Side-chain changes in a minibinder against a Catenulispora YbjN domain

The target was a YbjN domain-containing protein from Catenulispora, possibly a single domain of it. Its site was a face of β-strands, bordered by loops with several acidic residues and by a helix near the C-terminus.

Target sequence: MAHPVLSDDEARAFFVTLQQSPFNWTVAELPALLAELCWTIDDSATVPGRAAIADVAWDLPGADVTMTFTGDNVDRFIVTLASSADTPTEQLEIADAFARYANIAQDVFGASGTRFPGDYPALRWRLKDTVLTMTNLVSTISVSWATTDLQDALDRMDSA

Starting binder sequence: SMFKKIFKKLFDFATDPDEFYEALAEAQEEYKTLVDRTNPDLSKEEIQRRLDVFDFRLKAIVKSFLVRFEKLR

The predicted pose of the binder on its target:
Amino acid sequence: MAHPVLSDDEARAFFVTLQQSPFNWTVAELPALLAELCWTIDDSATVPGRAAIADVAWDLPGADVTMTFTGDNVDRFIVTLASSADTPTEQLEIADAFARYANIAQDVFGASGTRFPGDYPALRWRLKDTVLTMTNLVSTISVSWATTDLQDALDRMDSA
Amino acid sequence: SMFKKIFKKLFDFATDPDEFYEALAEAQEEYKTLVDRTNPDLSKEEIQRRLDVFDFRLKAIVKSFLVRFEKLR
Repeated sequence: MAHPVLSDDEARAFFVTLQQSPFNWTVAELPALLAELCWTIDDSATVPGRAAIADVAWDLPGADVTMTFTGDNVDRFIVTLASSADTPTEQLEIADAFARYANIAQDVFGASGTRFPGDYPALRWRLKDTVLTMTNLVSTISVSWATTDLQDALDRMDSA
Repeated sequence: SMFKKIFKKLFDFATDPDEFYEALAEAQEEYKTLVDRTNPDLSKEEIQRRLDVFDFRLKAIVKSFLVRFEKLR
């Protein structure tokens, strides 16, 4: 029985959408982006002016997207690409999916991701004005998509 | 969902770095209690893995809010 992860076709489409997106990181433009991704904001999980959670169109039980805001701007998206994997066998499927998505992202973005080793290995791509970080959390896969300015600020805060 | 309810509850009230860290700690304990109660067949190791993911997601969100305090300096 296969553990629910984003299909390779869905992962490719996701990376292509982020690479080609004309999104300017404003709350006003958010509805158009969400419509393209087929993501639906869950009003019951919205914290006005701070954050919202959206349900994804993917058939992944428990998967969602968190969005954070500063004023009229969107700061970043935190996206789940797999259902929670509780057993070692399921966690091997997570590791396999992470490797497949890394190869797909390399193909779409035209470069290997920068490696960040550790307990939760990550790969990072600097796109036009954004940064995408994909992390192997062992029991799931998470993608952070942020403006370059926000990601640089987060990195400075972590190194301080 | 469990994550959504805890997320909403905690971030409605937190306004400064200390409140965010306190809210994070409370959220982690509340989530652990709910996972234990709703998944009695999970081992302690399996529960810990769920807590690790929850912690990662929540910390990432909290850091997004905290970065504005760094920008104001």

The 73-residue binder met this site mainly through its first and third helices. All structures and binding effects described here were computed, and however reasonable they look, none was measured. Each mutant was made from, and compared with, the best design so far, called the template. Changes always refer to binder residues.

The first mutant combined Arg50Asn and Asp52Asn in the third helix. Arg50 had formed a salt bridge with target Asp86, and Asp52 a hydrogen bond with target Tyr120. Predicted affinity fell. Both asparagines only grazed those partners, and binder Leu42 left Asp86, although Arg49 found its backbone. A looser hold on this acidic loop may have been the cost.

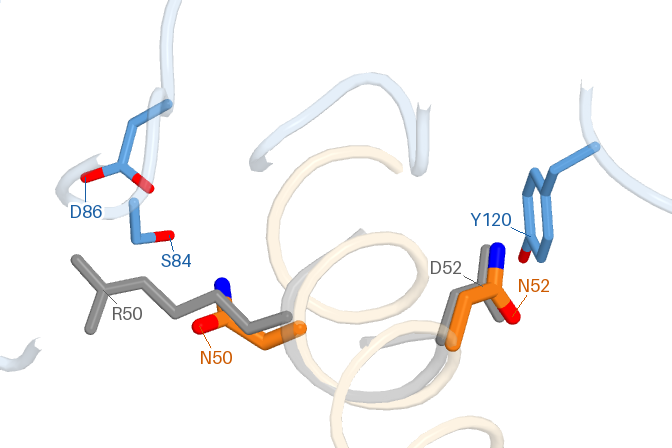
Arg50Asn and Asp52Asn near target Ser84, Asp86 and Tyr120, with old side chains in gray, new ones in orange and target residues in blue. Each close-up shows one of several predicted models, with close polar atoms joined by dashes; only those that persist from model to model count as bonds in the text.

Phe56Trp came with Arg57Lys. Phe56 had rested on target Thr135 and Leu137, while Arg57 paired with target Asp64. Predicted affinity held steady. The tryptophan also reached target Tyr120 and Ser142, and the lysine kept the salt bridge and hydrogen-bonded to target Thr66. Preserving the aromatic ring and positive charge probably sufficed, with no evident reward for the extra contacts.

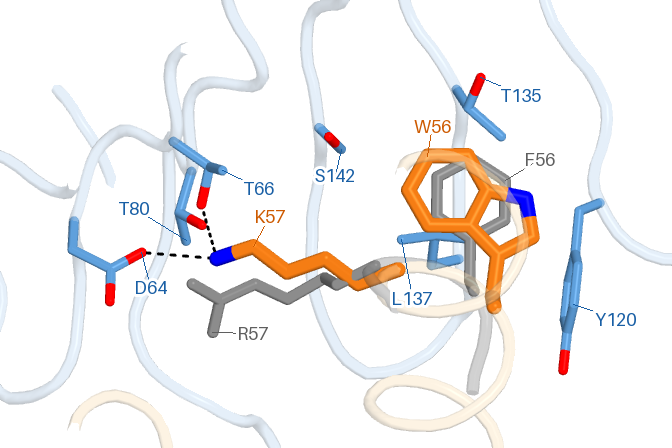
Phe56Trp and Arg57Lys with target Asp64, Thr66, Tyr120, Thr135, Leu137 and Ser142.

Lys63Tyr and Arg68Lys came next. Lys63 had touched target Met157 and paired with Asp158, and Arg68 had hydrogen-bonded to target Thr70 and the Phe69 backbone. The pair was expected to make little difference. Tyr63 kept only the methionine contact, whereas Lys68 retained its hydrogen bonds and added a salt bridge to target Asp75. One charge pair may have offset the other.

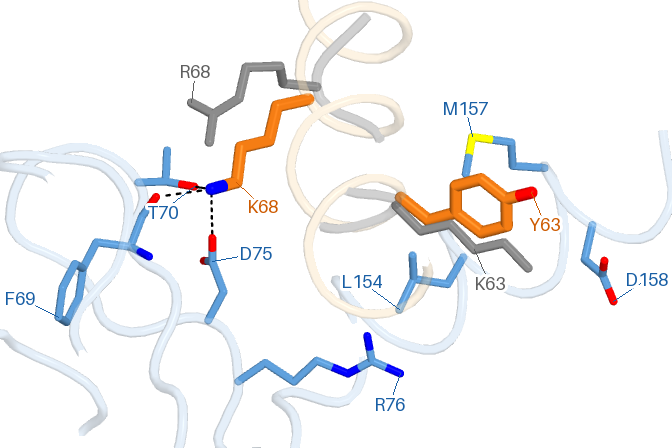
Lys63Tyr and Arg68Lys with target Phe69, Thr70, Asp75, Met157 and Asp158.

Phe56Ile and Lys63Pro replaced the ring on target Thr135 and Leu137 and the lysine beside target Met157 and Asp158. Predicted affinity fell sharply. Ile56 traded Thr135 for target Tyr120, Pro63 touched only target Leu154, and binder Leu42, Glu46 and Val53 lost their contacts. Since tyrosine had been tolerated at 63, the missing salt bridge seemed an insufficient explanation. Proline probably strained the helix, and losing the ring may have compounded this.

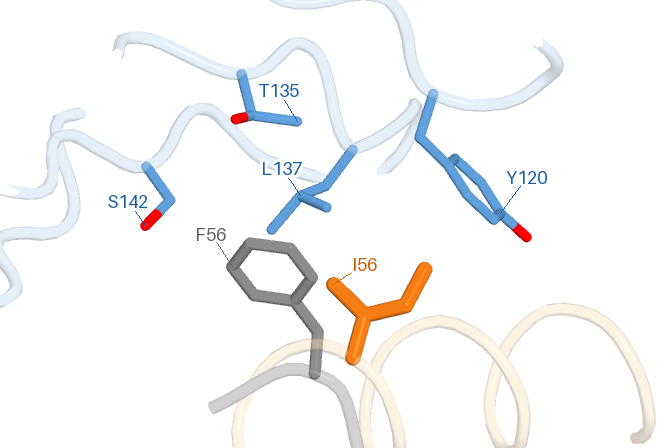
Phe56Ile with target Tyr120, Thr135, Leu137 and Ser142.

Another mutant joined Phe11Tyr, in the first helix, to Phe56Gln. Phe11 had lain against target Val47 with its backbone bonded to target Arg50, and Phe56 had covered target Thr135 and Leu137. These changes were expected to hurt badly. The binder could no longer be placed reliably, so new contacts were unknown. Adding polar groups at two hydrophobic patches was a plausible cause.

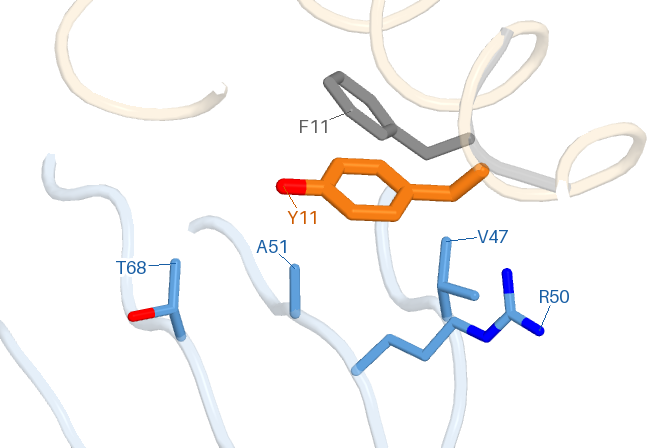
Phe11Tyr with target Val47, Arg50, Ala51 and Thr68.

Phe7Leu was paired with Val67Ala. Phe7 had spanned target Ala51, Ile53 and Thr66, and Val67 had sat against Ala153 and Leu154 of the target helix. Predicted affinity dropped. Leu7 reached only Ile53, while Ala67 kept its neighbors and added target Met157. Poorer coverage of the strands by leucine seemed the likelier cause, though it was not isolated.

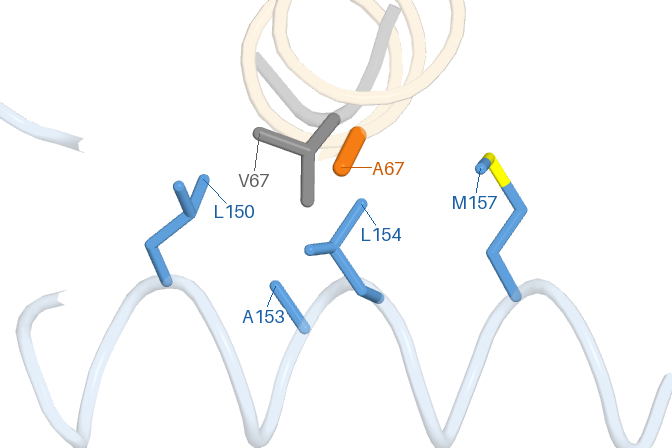
Val67Ala with target Leu150, Ala153, Leu154 and Met157.

Ala60Tyr and Ile61Thr altered adjacent positions. The Ala60 backbone had hydrogen-bonded to target Arg76, and Ile61 had leaned on target Thr66. Predicted affinity stayed about level. Tyr60 kept the bond and spread over target Arg76, Ile78 and Ser144, while Thr61 hydrogen-bonded to Thr66. Binder Ser64 and Phe65 lost some packing, perhaps cancelling any gain.

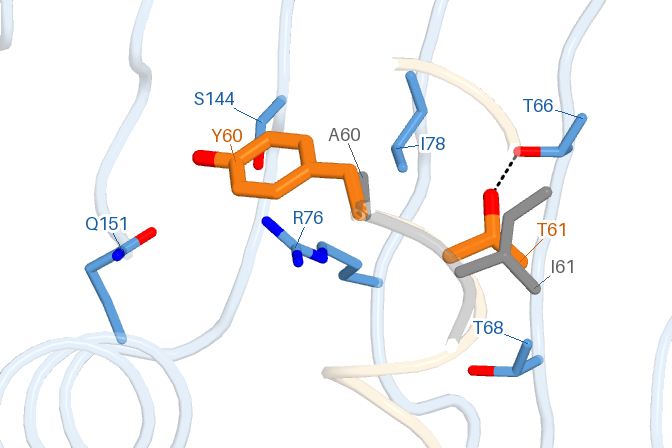
Ala60Tyr and Ile61Thr with target Thr66, Arg76, Ile78 and Ser144.

Arg50Gln and Ala60Asp changed the salt-bridge partner of target Asp86 and the alanine bonded to target Arg76. No real shift in affinity was predicted. Gln50 hardly reached Asp86, and binder Leu42 and Glu46 left it too, but Asp60 formed a salt bridge with Arg76. Either this compensated, or the bridge to Asp86 was worth little.

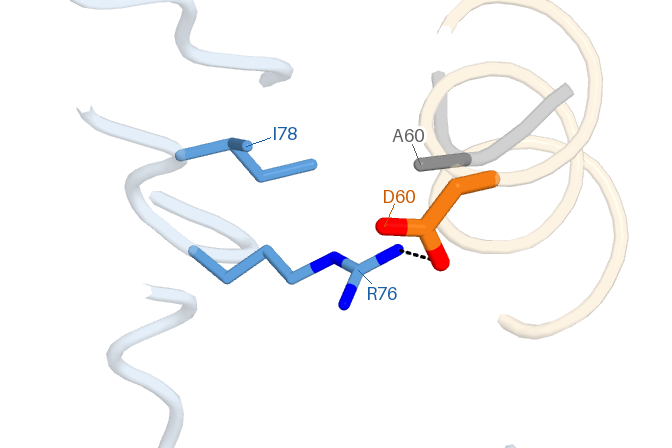
Ala60Asp with target Arg76 and Ile78.

Ala14Phe, in the loop after the first helix, accompanied Val53Ile. The Ala14 backbone had bonded to target Arg50, and Val53 had touched target Thr140. The combination was expected to hurt. Both contacts survived, with Phe14 also lying along Arg50 and Ile53 reaching target Ser139, so the contacts did not explain the decline.

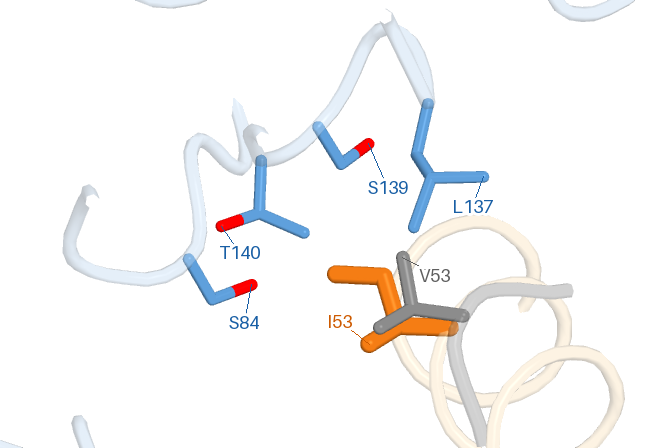
Val53Ile with target Ser84, Leu137, Ser139 and Thr140.

Asp52Ser was made with Glu70Ala. Asp52 had hydrogen-bonded to target Tyr120, whereas Glu70 only skimmed target Met157. Affinity was predicted to fall. Ser52 scarcely met the tyrosine, and Ala70 had no lasting partner. The lost hydrogen bond was one candidate, but effects on the binder's own helix or charge were also possible.

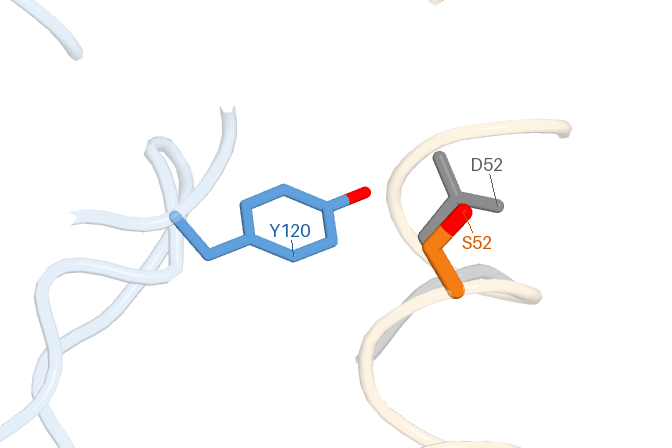
Asp52Ser beside target Tyr120.

Lys4Arg and Glu46Gln lay at opposite ends of the interface. Lys4 had paired with target Asp42 and Asp55 while touching Ala45 and Ile53, and Glu46 had sat against target Asp86. Predicted affinity rose, and this mutant became the template. Arg4 kept the lysine's contacts and added a salt bridge to target Asp64, while Gln46 hydrogen-bonded to the Asp86 backbone. The broad guanidinium probably suited the aspartate cluster, and the neutral amide likely relieved repulsion, though their shares could not be separated.

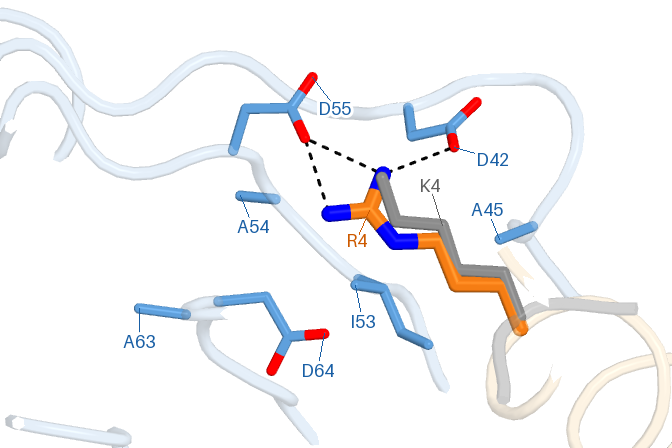
Lys4Arg with target Asp42, Ala45, Ile53, Asp55 and Asp64.

On this template, Arg57His and Ala60Glu replaced the arginine paired with target Asp64 and the alanine bonded to target Arg76. Predicted affinity was essentially unchanged. His57 left Asp64 for target Leu137 and Ser142, hydrogen-bonding to the serine, and Glu60 formed a salt bridge with Arg76. Again, one charge pair may have stood in for another.

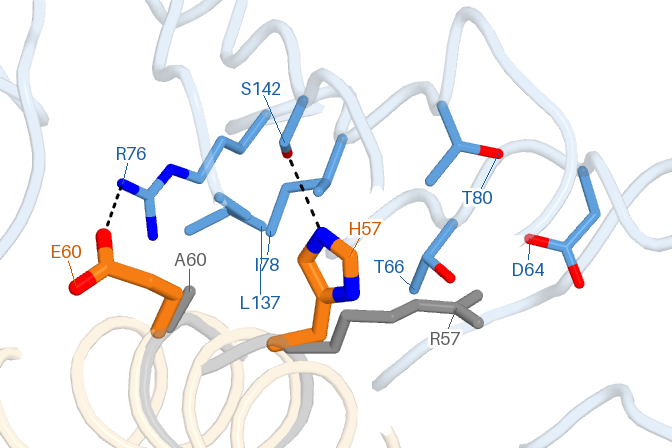
Arg57His and Ala60Glu with target Asp64, Arg76, Leu137 and Ser142.

Lys8Gly was combined with Phe11Tyr. Lys8 had touched target Ala45 and bonded to the Thr46 backbone, while Phe11 engaged target Val47 and Arg50. Down went the predicted affinity. Neither new residue held a stable contact, and binder Ala14 lost its bond to target Arg50. Glycine may have loosened the helix, and the tyrosine hydroxyl may have fitted poorly, consistent with its earlier appearance.

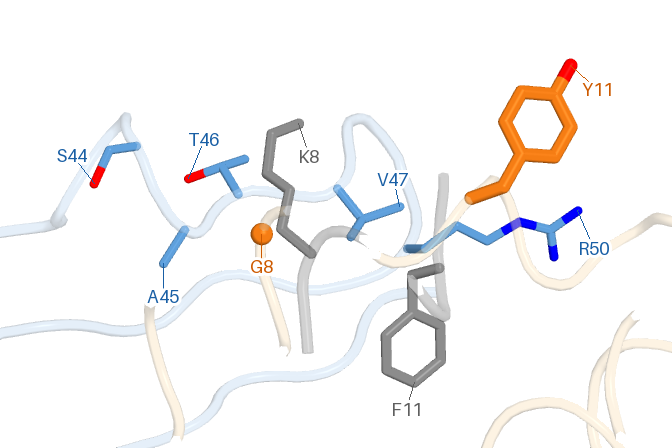
Lys8Gly and Phe11Tyr with target Ala45, Thr46, Val47 and Arg50.

Phe7Leu returned alongside Lys8Arg. Phe7 had covered target Ala51, Ile53 and Thr66, and Lys8 had held target Ala45 and Thr46. These changes were expected to hurt. Leu7 again touched only Ile53, and Arg8 switched to the backbone of target Ser44. The same shrunken footprint in both leucine mutants suggested that the ring mattered.

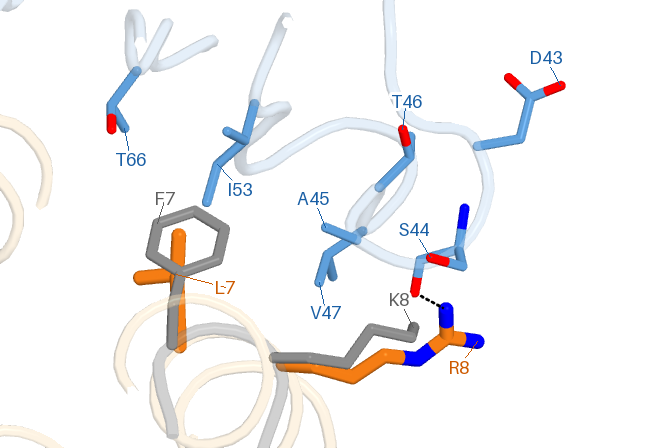
Phe7Leu and Lys8Arg with target Ser44, Ala45, Thr46, Ile53 and Thr66.

Ser64Phe and Leu66Lys followed. Ser64 had touched target Thr68 and hydrogen-bonded to Arg76, while Leu66 merely brushed target Met157. Predicted affinity declined. Phe64 met target Thr68, Asp75 and Leu150 but gave up the hydrogen bond, and Lys66 settled against Met157. Binder Ile61 and Phe65 lost contacts, and Arg68 lost a salt bridge to target Asp75, suggesting that the ring crowded the interface.

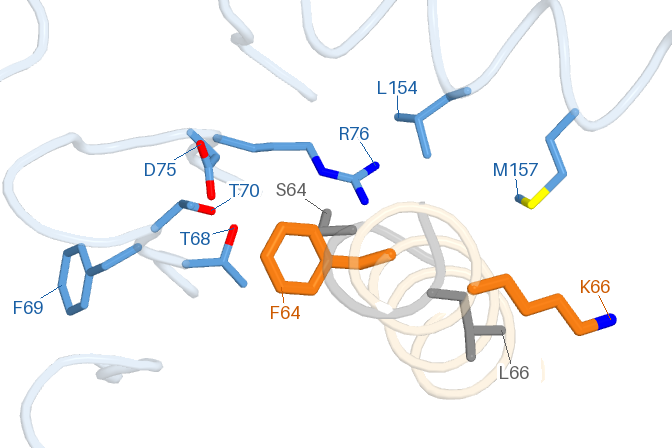
Ser64Phe and Leu66Lys with target Thr68, Asp75, Arg76 and Met157.

Asp52Asn was tried again, with Ile61Ala. Asp52 had bonded to target Tyr120, and Ile61 had rested on target Thr66. Predicted affinity rose, and both changes were kept. The new residues made only faint contact, but binder Phe3, Phe7 and Phe11 gained target Thr66, Ala52 and Ala51, respectively. Less bulk at 61 may have let the first helix settle closer, as partly seen with threonine there. The result also suggested that the Tyr120 hydrogen bond was dispensable and did not alone explain the earlier declines.

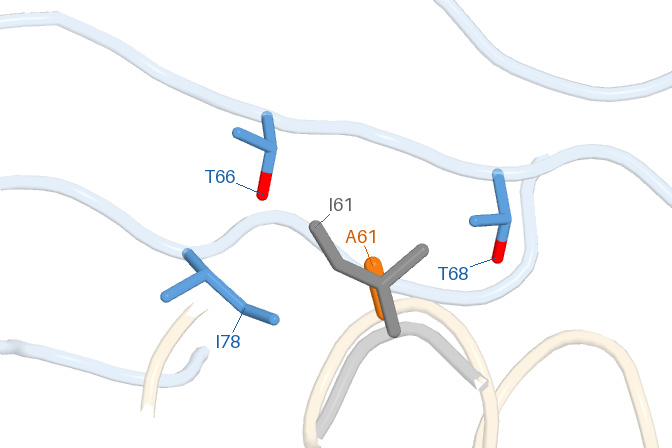
Ile61Ala with target Thr66, Thr68 and Ile78.

This mutant was the best overall. It carried Lys4Arg, Glu46Gln, Asp52Asn and Ile61Ala, and its predicted affinity was far above that of the start, with a confidently modelled interface.

Final binder sequence: SMFRKIFKKLFDFATDPDEFYEALAEAQEEYKTLVDRTNPDLSKEQIQRRLNVFDFRLKAAVKSFLVRFEKLR

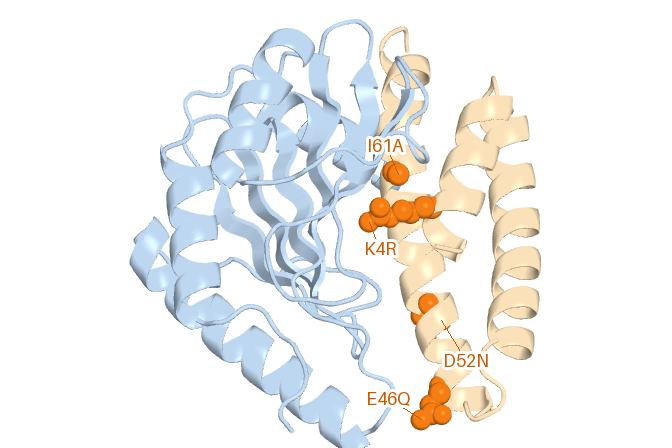
The whole final complex, with the target in pale blue, the binder in pale orange and side chains differing from the start as orange spheres.

For this target, the predictions favored phenylalanines at binder positions 3, 7 and 11, over the patch around target Val47, Ala51, Ile53 and Thr66, and an aromatic residue at 56 against target Leu137. They favored arginine at 4 among the target's aspartates, lysine at 8, neutral glutamine at 46 beside target Asp86, and valine at 67 against the target helix. A small residue suited 61, with asparagine acceptable at 52, and serine suited 64 beside target Arg76. Positions 57, 60 and 68 tolerated substitutions.

Because changes came in pairs, these preferences remained inferences. The predictions argued against proline or glycine within the contacting helices, leucine at 7, tyrosine at 11, loss of the ring at 56, and added bulk at 64 or at 14 and 53 together.